The binder covers a mostly helical patch on a winged helix-turn-helix transcriptional regulator from Alphaproteobacteria. One target helix runs through the patch, flanked by loops and the end of a strand, and the binder, a 69-residue miniprotein, lays its first two helices against it. All structures and outcomes here are computed, and none has been tested experimentally.

Target sequence: MAAATRRMSGTATGTEATGTVPASPTPLPFRIINWIGIIDQLVGTQANRLLRPLDMPLPQFIMLNHFSHRLTEGKTVMSIARAMQQPQPGITKTVQKMLAKRWLREQANPEDGRSKVLFLTPAGLARHNEAVAIFARELAPAFGGWSPAELEQLFAQLDRLKIWLDDNR

Starting binder: MMNSDQERKAKRYLMSLIRAYRADPGAVPEIDVFALAQSLRFAVLDYGRDEVIESFGLTEDELREFMAH

Structure prediction before any mutation:
Amino acid sequence: MAAATRRMSGTATGTEATGTVPASPTPLPFRIINWIGIIDQLVGTQANRLLRPLDMPLPQFIMLNHFSHRLTEGKTVMSIARAMQQPQPGITKTVQKMLAKRWLREQANPEDGRSKVLFLTPAGLARHNEAVAIFARELAPAFGGWSPAELEQLFAQLDRLKIWLDDNR
Amino acid sequence: MMNSDQERKAKRYLMSLIRAYRADPGAVPEIDVFALAQSLRFAVLDYGRDEVIESFGLTEDELREFMAH
Repeated sequence: MAAATRRMSGTATGTEATGTVPASPTPLPFRIINWIGIIDQLVGTQANRLLRPLDMPLPQFIMLNHFSHRLTEGKTVMSIARAMQQPQPGITKTVQKMLAKRWLREQANPEDGRSKVLFLTPAGLARHNEAVAIFARELAPAFGGWSPAELEQLFAQLDRLKIWLDDNR
Repeated sequence: MMNSDQERKAKRYLMSLIRAYRADPGAVPEIDVFALAQSLRFAVLDYGRDEVIESFGLTEDELREFMAH
């Protein structure tokens, strides 16, 4: 008749009332990827709410985060678009807004006078650090009850998937 | 350095961390100490020590201490 839905280890041994949730017809790897998309959407909603007092739309936070990995490295719009896998017009629009805020600065590209090289400014870094501190405080409860080991394991598993996806574009 | 609305807000944030640290270094969360240190090191790299000292009202010893974190 219908497949029974189970939680946790199906007919689990020696555990609480819930077992492994019975698989839907959809394979578990696909269900995990689907949840990553849903979690991204949920986190994005929270991020936009928390960033509003900073006048920092989520695309601008993501751009600042990208620059924060290498503080002194200059980047072109083309290199940013490639790294973020987004179209150049959208990147250009975000960059123009951040230049107006002086979170980024630009200079002529010595290799190509028609393009610009973009750099993070001290103001941009400070605003990014302010945003990160807000996230750390306001989103900490989402991981309440998680041990450091559980967080490290989750990160390692996500990192493994991220690396495979980067290598197999 | 701090001449736009957003630059003033960035400076205000860093000044708030400086004041909190002066009042009680042990009460400042580790993430905020890191943010202050990183932001000041980057500002010194971009604007020079004298400009940062003047802009944030620091002593030489304070800047050295903050940047060491």

Each trial makes one or more replacements in the reference, the best design so far, which is initially the starting binder.

## Trial 1: Q6D and F42W

The Q6D/F42W variant is predicted to lose much of its affinity. In the reference, Gln6 of helix 1 hydrogen-bonds to the target's Asp55 and Arg127 and rests against Lys101 and Trp103. Phe42 of helix 2 lies among the target's Leu71, Leu120, Thr121, Pro122 and Leu125. The variant cannot be placed reliably, so we have no new contacts to read and cannot divide the blame.

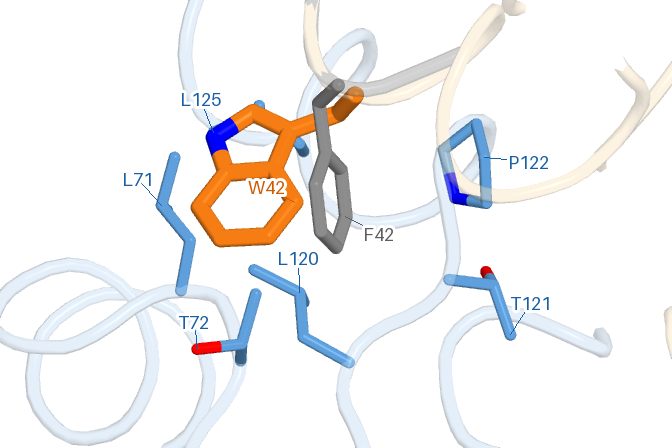
F42W overlaid on the earlier pose near the target's Leu71, Leu120, Pro122 and Leu125, with the old side chain gray, the new one orange and target residues blue. The close-ups each come from a single predicted structure, whose polar contacts are dashed; the text counts only contacts that most of the models share.

## Trial 2: Q6D and E7D

With Q6D and E7D, the binder should bind far less avidly than the reference. Again no dependable pose emerges. Aspartate at 6 would bring a negative charge near the target's Asp55, while at 7 it shortens a side chain that forms a salt bridge with the target's Arg102. Either could be costly.

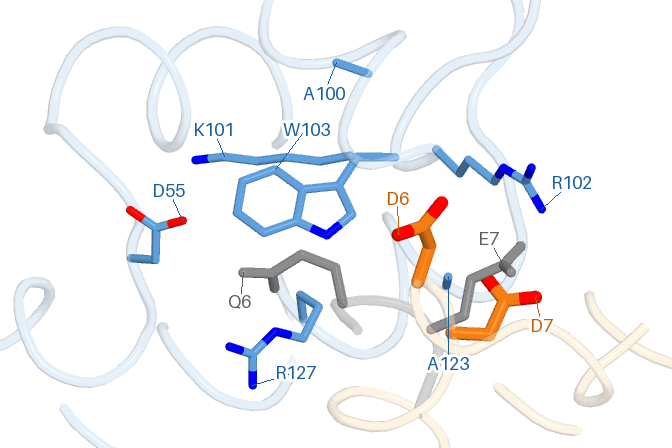
Q6D and E7D overlaid on the earlier pose, near the target's Asp55, Arg102 and Arg127.

## Trial 3: Q6M

With Q6M alone, predicted affinity falls steeply. The binder's position is uncertain here too, but this time a single replacement is responsible. Methionine is about as long as glutamine yet lacks its amide, which suggests that the starting design depends on hydrogen bonding from this position.

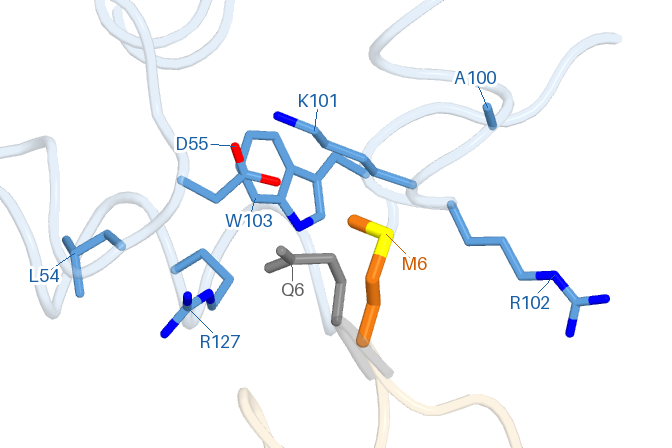
Q6M overlaid on the earlier pose, among the target's Asp55, Lys101, Trp103 and Arg127.

## Trial 4: N3E and Q6M

All told, the N3E/Q6M variant is expected to bind much more weakly. Asn3, in the binder's N-terminal loop, hydrogen-bonds to the target's Arg102 in the reference. Glutamate could in principle pair with that arginine, but it does not restore a convincing pose. Since Q6M is so damaging alone, we learn little about position 3.

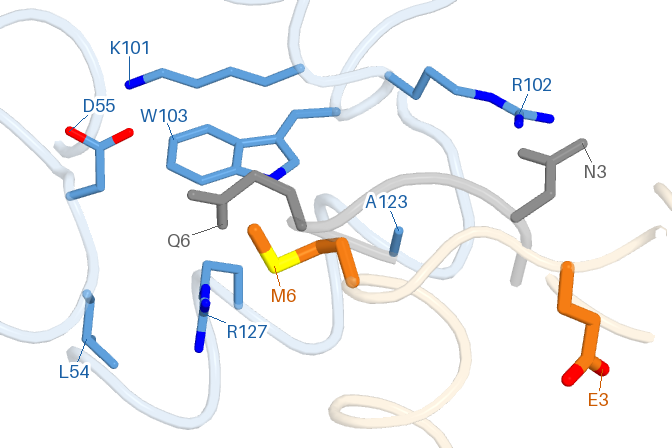
Q6M and N3E, with the target's Asp55, Arg102 and Arg127.

## Trial 5: S16R and D46V

With S16R and D46V, the binder is predicted to bind more avidly. Ser16 in helix 1 has no persistent partner, whereas arginine reaches the target's Glu130 and forms a salt bridge. In helix 2, valine keeps the contact that Asp46 makes with the target's Pro122, and a nonpolar side chain plausibly suits that ring better. The binder's Tyr13 and Ile31 also pick up the target's Ala126 and Ala133, respectively. Neither replacement can be credited separately, and both enter the reference.

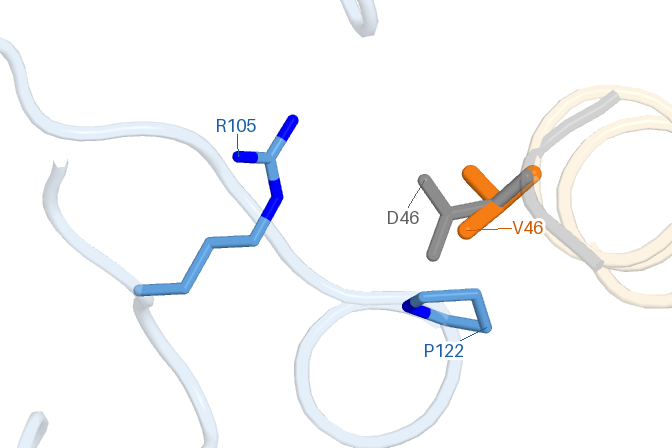
D46V, with the target's Pro122 and Arg105.

## Trial 6: F42Y

For F42Y, the calculation gives a gain in affinity. Tyrosine keeps all of phenylalanine's packing and adds hydrogen bonds to the backbone of the target's Leu71 and Leu120. The hydroxyl probably satisfies main-chain groups at the edge of this largely nonpolar site. Although the binder's Tyr13 loses touch with the target's Ala126, the balance is favorable and Tyr42 is carried forward.

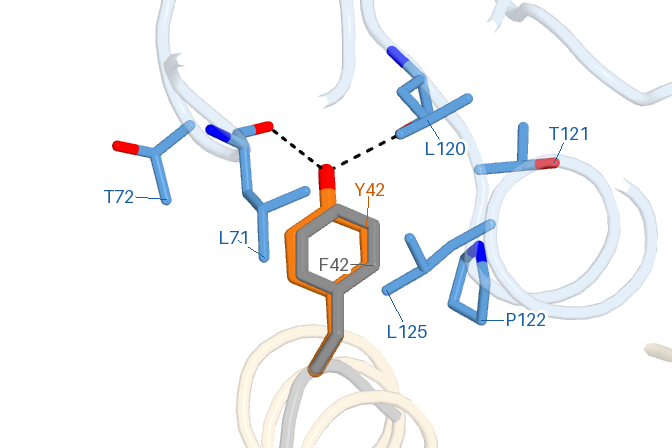
F42Y among the target's Leu71, Leu120, Thr121, Pro122 and Leu125.

## Trial 7: S39D

The S39D variant suffers a large predicted loss of affinity. Ser39 in helix 2 hydrogen-bonds to the target's Asn129, while aspartate finds no lasting contact. A carboxylate is expensive to strip of water, and presumably gets too little back here.

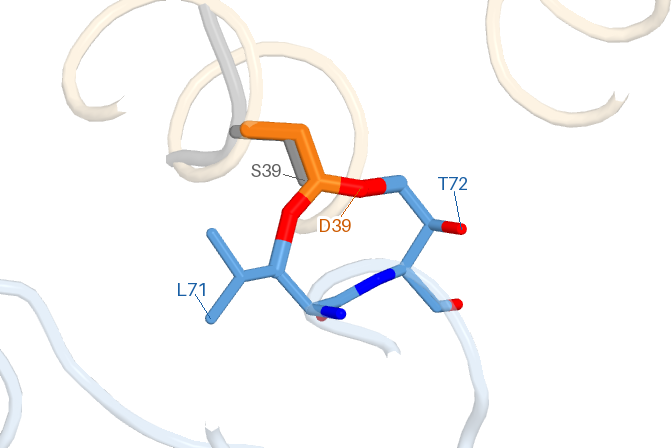
S39D with the old binder overlaid on the new pose, near the target's Leu71 and Thr72.

## Trial 8: Y13F

The binder with Y13F should bind about as avidly as the reference. Tyr13 in helix 1 lies against the target's Glu130, and phenylalanine does the same while also touching Asn129. The hydroxyl seems to contribute little. With no clear gain, the reference keeps tyrosine.

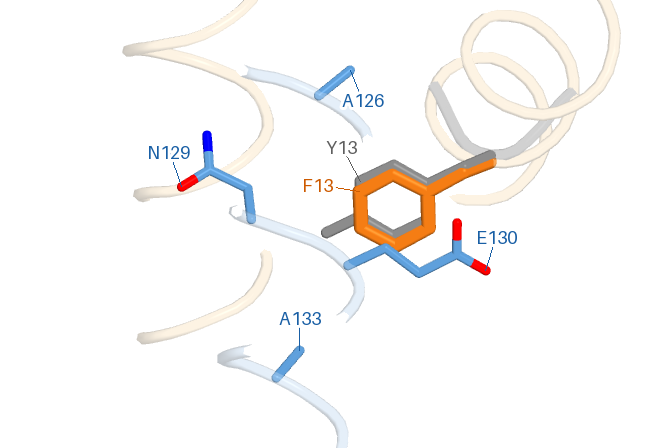
Y13F beside the target's Ala126, Asn129 and Glu130.

## Trial 9: E7D and A35F

With E7D and A35F, affinity is expected to drop sharply. Asp7 gives up glutamate's salt bridge and packing with the target's Arg102 and only grazes Ala123. In helix 2, Phe35 extends alanine's contact with the target's Asn129 to Val132 and Ala133, and the binder's Tyr13 regains Ala126. The added packing does not save the variant. The lost salt bridge is a reasonable suspect, but the bulky ring could also be at fault.

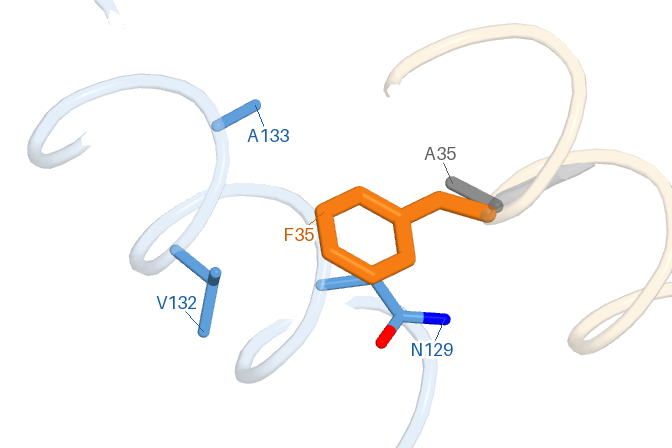
A35F beside the target's Asn129, Val132 and Ala133.

## Trial 10: Y47A

On balance, the Y47A variant is modelled as a much weaker binder. Tyr47 in helix 2 sits against the target's Pro122, and alanine no longer holds that contact. Aromatic rings pack well on proline, so the loss likely reflects uncovering it.

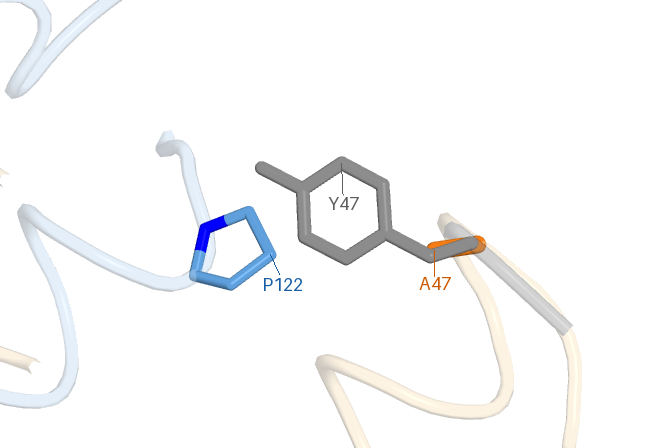
Y47A next to the target's Pro122.

## Trial 11: S39Q

With S39Q, the binder will probably bind far less avidly, according to the prediction. It has no trustworthy pose in which to look for a counterpart to serine's hydrogen bond with the target's Asn129. Glutamine is neutral, so charge cannot explain both results at this position. The site may simply need something as small as serine.

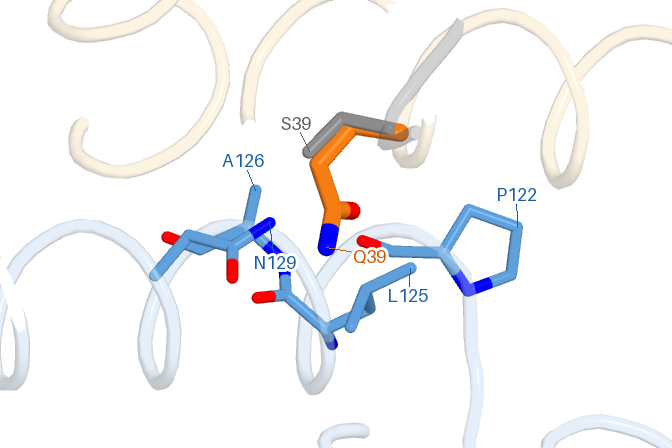
S39Q overlaid on the earlier pose, near the target's Leu125, Ala126 and Asn129.

## Trial 12: Q38L

For Q38L, the computed result is a large loss of affinity. Gln38 in helix 2 lies along the target's Leu71 and Leu125 and hydrogen-bonds to Asn129. Leucine preserves the packing but cannot make the bond, which points to the amide as important despite the greasy neighbors.

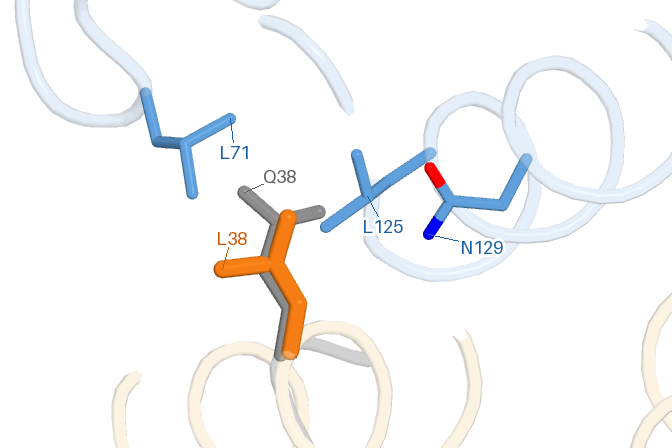
Q38L with the target's Leu71, Leu125 and Asn129.

## Trial 13: M2F

The M2F variant gains predicted affinity. Met2 in the N-terminal loop makes no consistent contact, whereas phenylalanine settles onto the target's Pro122 and Ala123. Nearby, the binder's Ser4 now touches the target's Arg102, and Glu7 reaches Ala123. In exchange, the binder's Gln6 lets go of the target's Trp103 and Arg127, and Lys9 leaves Arg127. Covering more nonpolar surface apparently outweighs those losses, and Phe2 joins the reference.

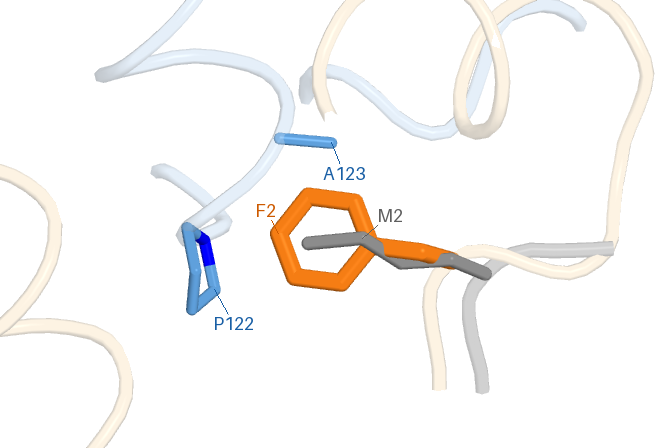
M2F beside the target's Pro122 and Ala123.

## Trial 14: E7W and Q38N

Carrying E7W and Q38N, the binder should bind much less avidly than the reference. Trp7 abandons the target's Arg102 and lies on Pro122 and Ala123, apparently displacing the binder's Phe2, which loses both. The binder's Gln6 also loses its bond to the target's Asp55. Asn38 still hydrogen-bonds to the target's Asn129 but no longer packs against Leu71 or Leu125. New contacts from the binder's Ile31 to Ala133 and Ser39 to Ala126 do not compensate, and the two replacements' effects cannot be separated.

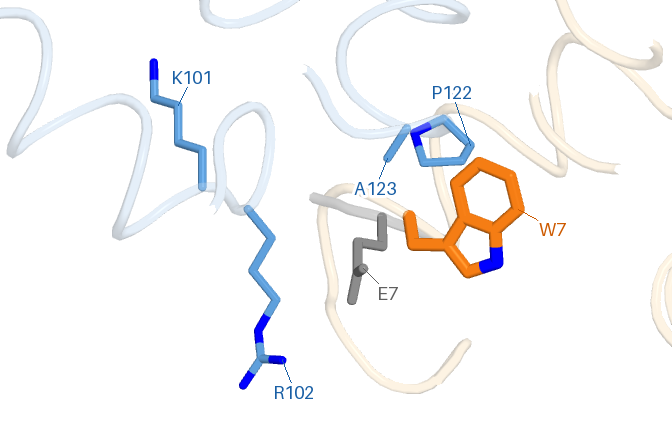
E7W near the target's Arg102, Pro122 and Ala123.

## Trial 15: L14Y

With L14Y, modelled affinity decreases markedly. Like Leu14 in helix 1, tyrosine touches the target's Ala126, and it adds a hydrogen bond to the backbone of Pro122. Elsewhere, a salt bridge between the binder's Asp32 and the target's Arg137 disappears. The larger ring may shift the binder, but the local contacts do not explain so large a loss.

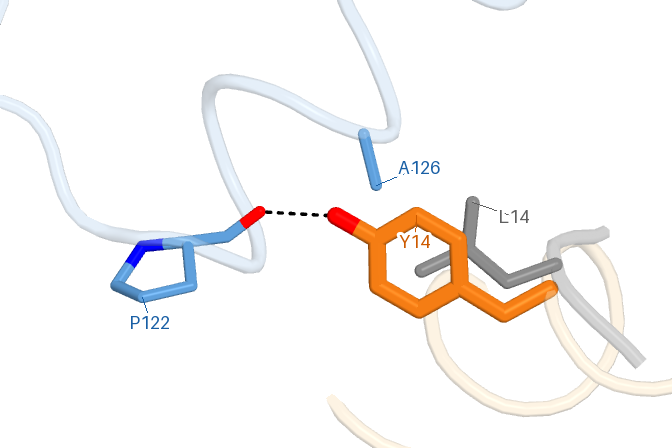
L14Y beside the target's Pro122 and Ala126.

## Trial 16: A10E

Overall, the A10E variant is predicted to bind far more weakly. Ala10 in helix 1 sits against the target's Ala123 and Arg127. Glutamate keeps these contacts, forms a salt bridge with Arg127 and hydrogen-bonds to Trp103. However, the binder's Gln6 loses the target's Asp55 and Lys101, and Glu7 loses its salt bridge to Arg102. The longer side chain seems to make its bonds at its neighbors' expense.

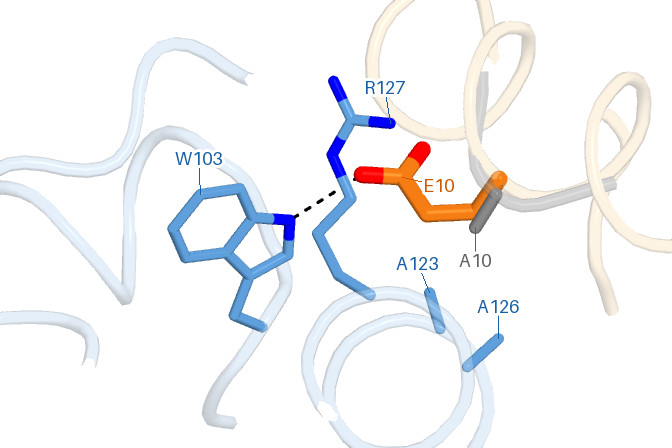
A10E with the target's Trp103, Ala123 and Arg127.

## Trial 17: Y13F

With Y13F, now in the Phe2 background, the binder is expected to bind much as before. Tyr13 here touches the target's Ala126, Asn129 and Glu130, and phenylalanine keeps all but Ala126. Again the hydroxyl looks dispensable, and the reference stands.

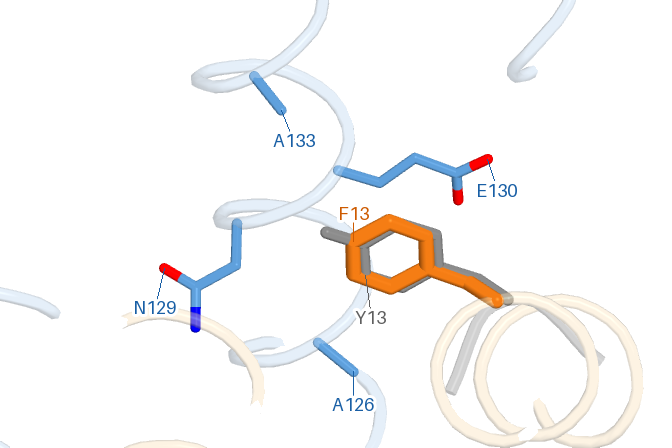
Y13F alongside the target's Ala126, Asn129 and Glu130.

## The final design

The best design is that of trial 13, carrying M2F, S16R, F42Y and D46V. It is predicted to bind far better than the starting binder, and its interface is modelled with confidence.

Final binder: MFNSDQERKAKRYLMRLIRAYRADPGAVPEIDVFALAQSLRYAVLVYGRDEVIESFGLTEDELREFMAH

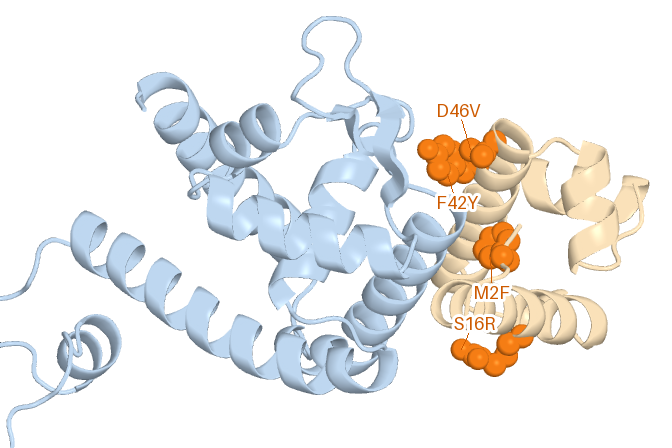
The final complex, with the target pale blue, the binder pale orange and the side chains that differ from the start as orange spheres.

## What this target wants

The predictions favor nonpolar cover around the target's Pro122, supplied by the binder's Phe2, Tyr42, Val46 and Tyr47. Tyrosine does better than phenylalanine at 42, where it can bond to the backbone of the target's Leu71 and Leu120.

Around the target's Asn129, they favor neutral hydrogen-bonding side chains of the right length: glutamine at binder position 38 and serine at 39. In helix 1, they favor Gln6 facing the target's Asp55, and either tyrosine or phenylalanine at 13. The binder's Glu7 and Arg16 pair with the target's Arg102 and Glu130 and appear worth keeping, although neither position was tested alone.

The changes to avoid are removing the amide at binder positions 6 or 38, cutting back Tyr47, and putting larger side chains at 10, 14 or 39, at least those tried. An extra hydrogen bond or salt bridge is no guarantee of better predicted binding when existing contacts are lost along the way.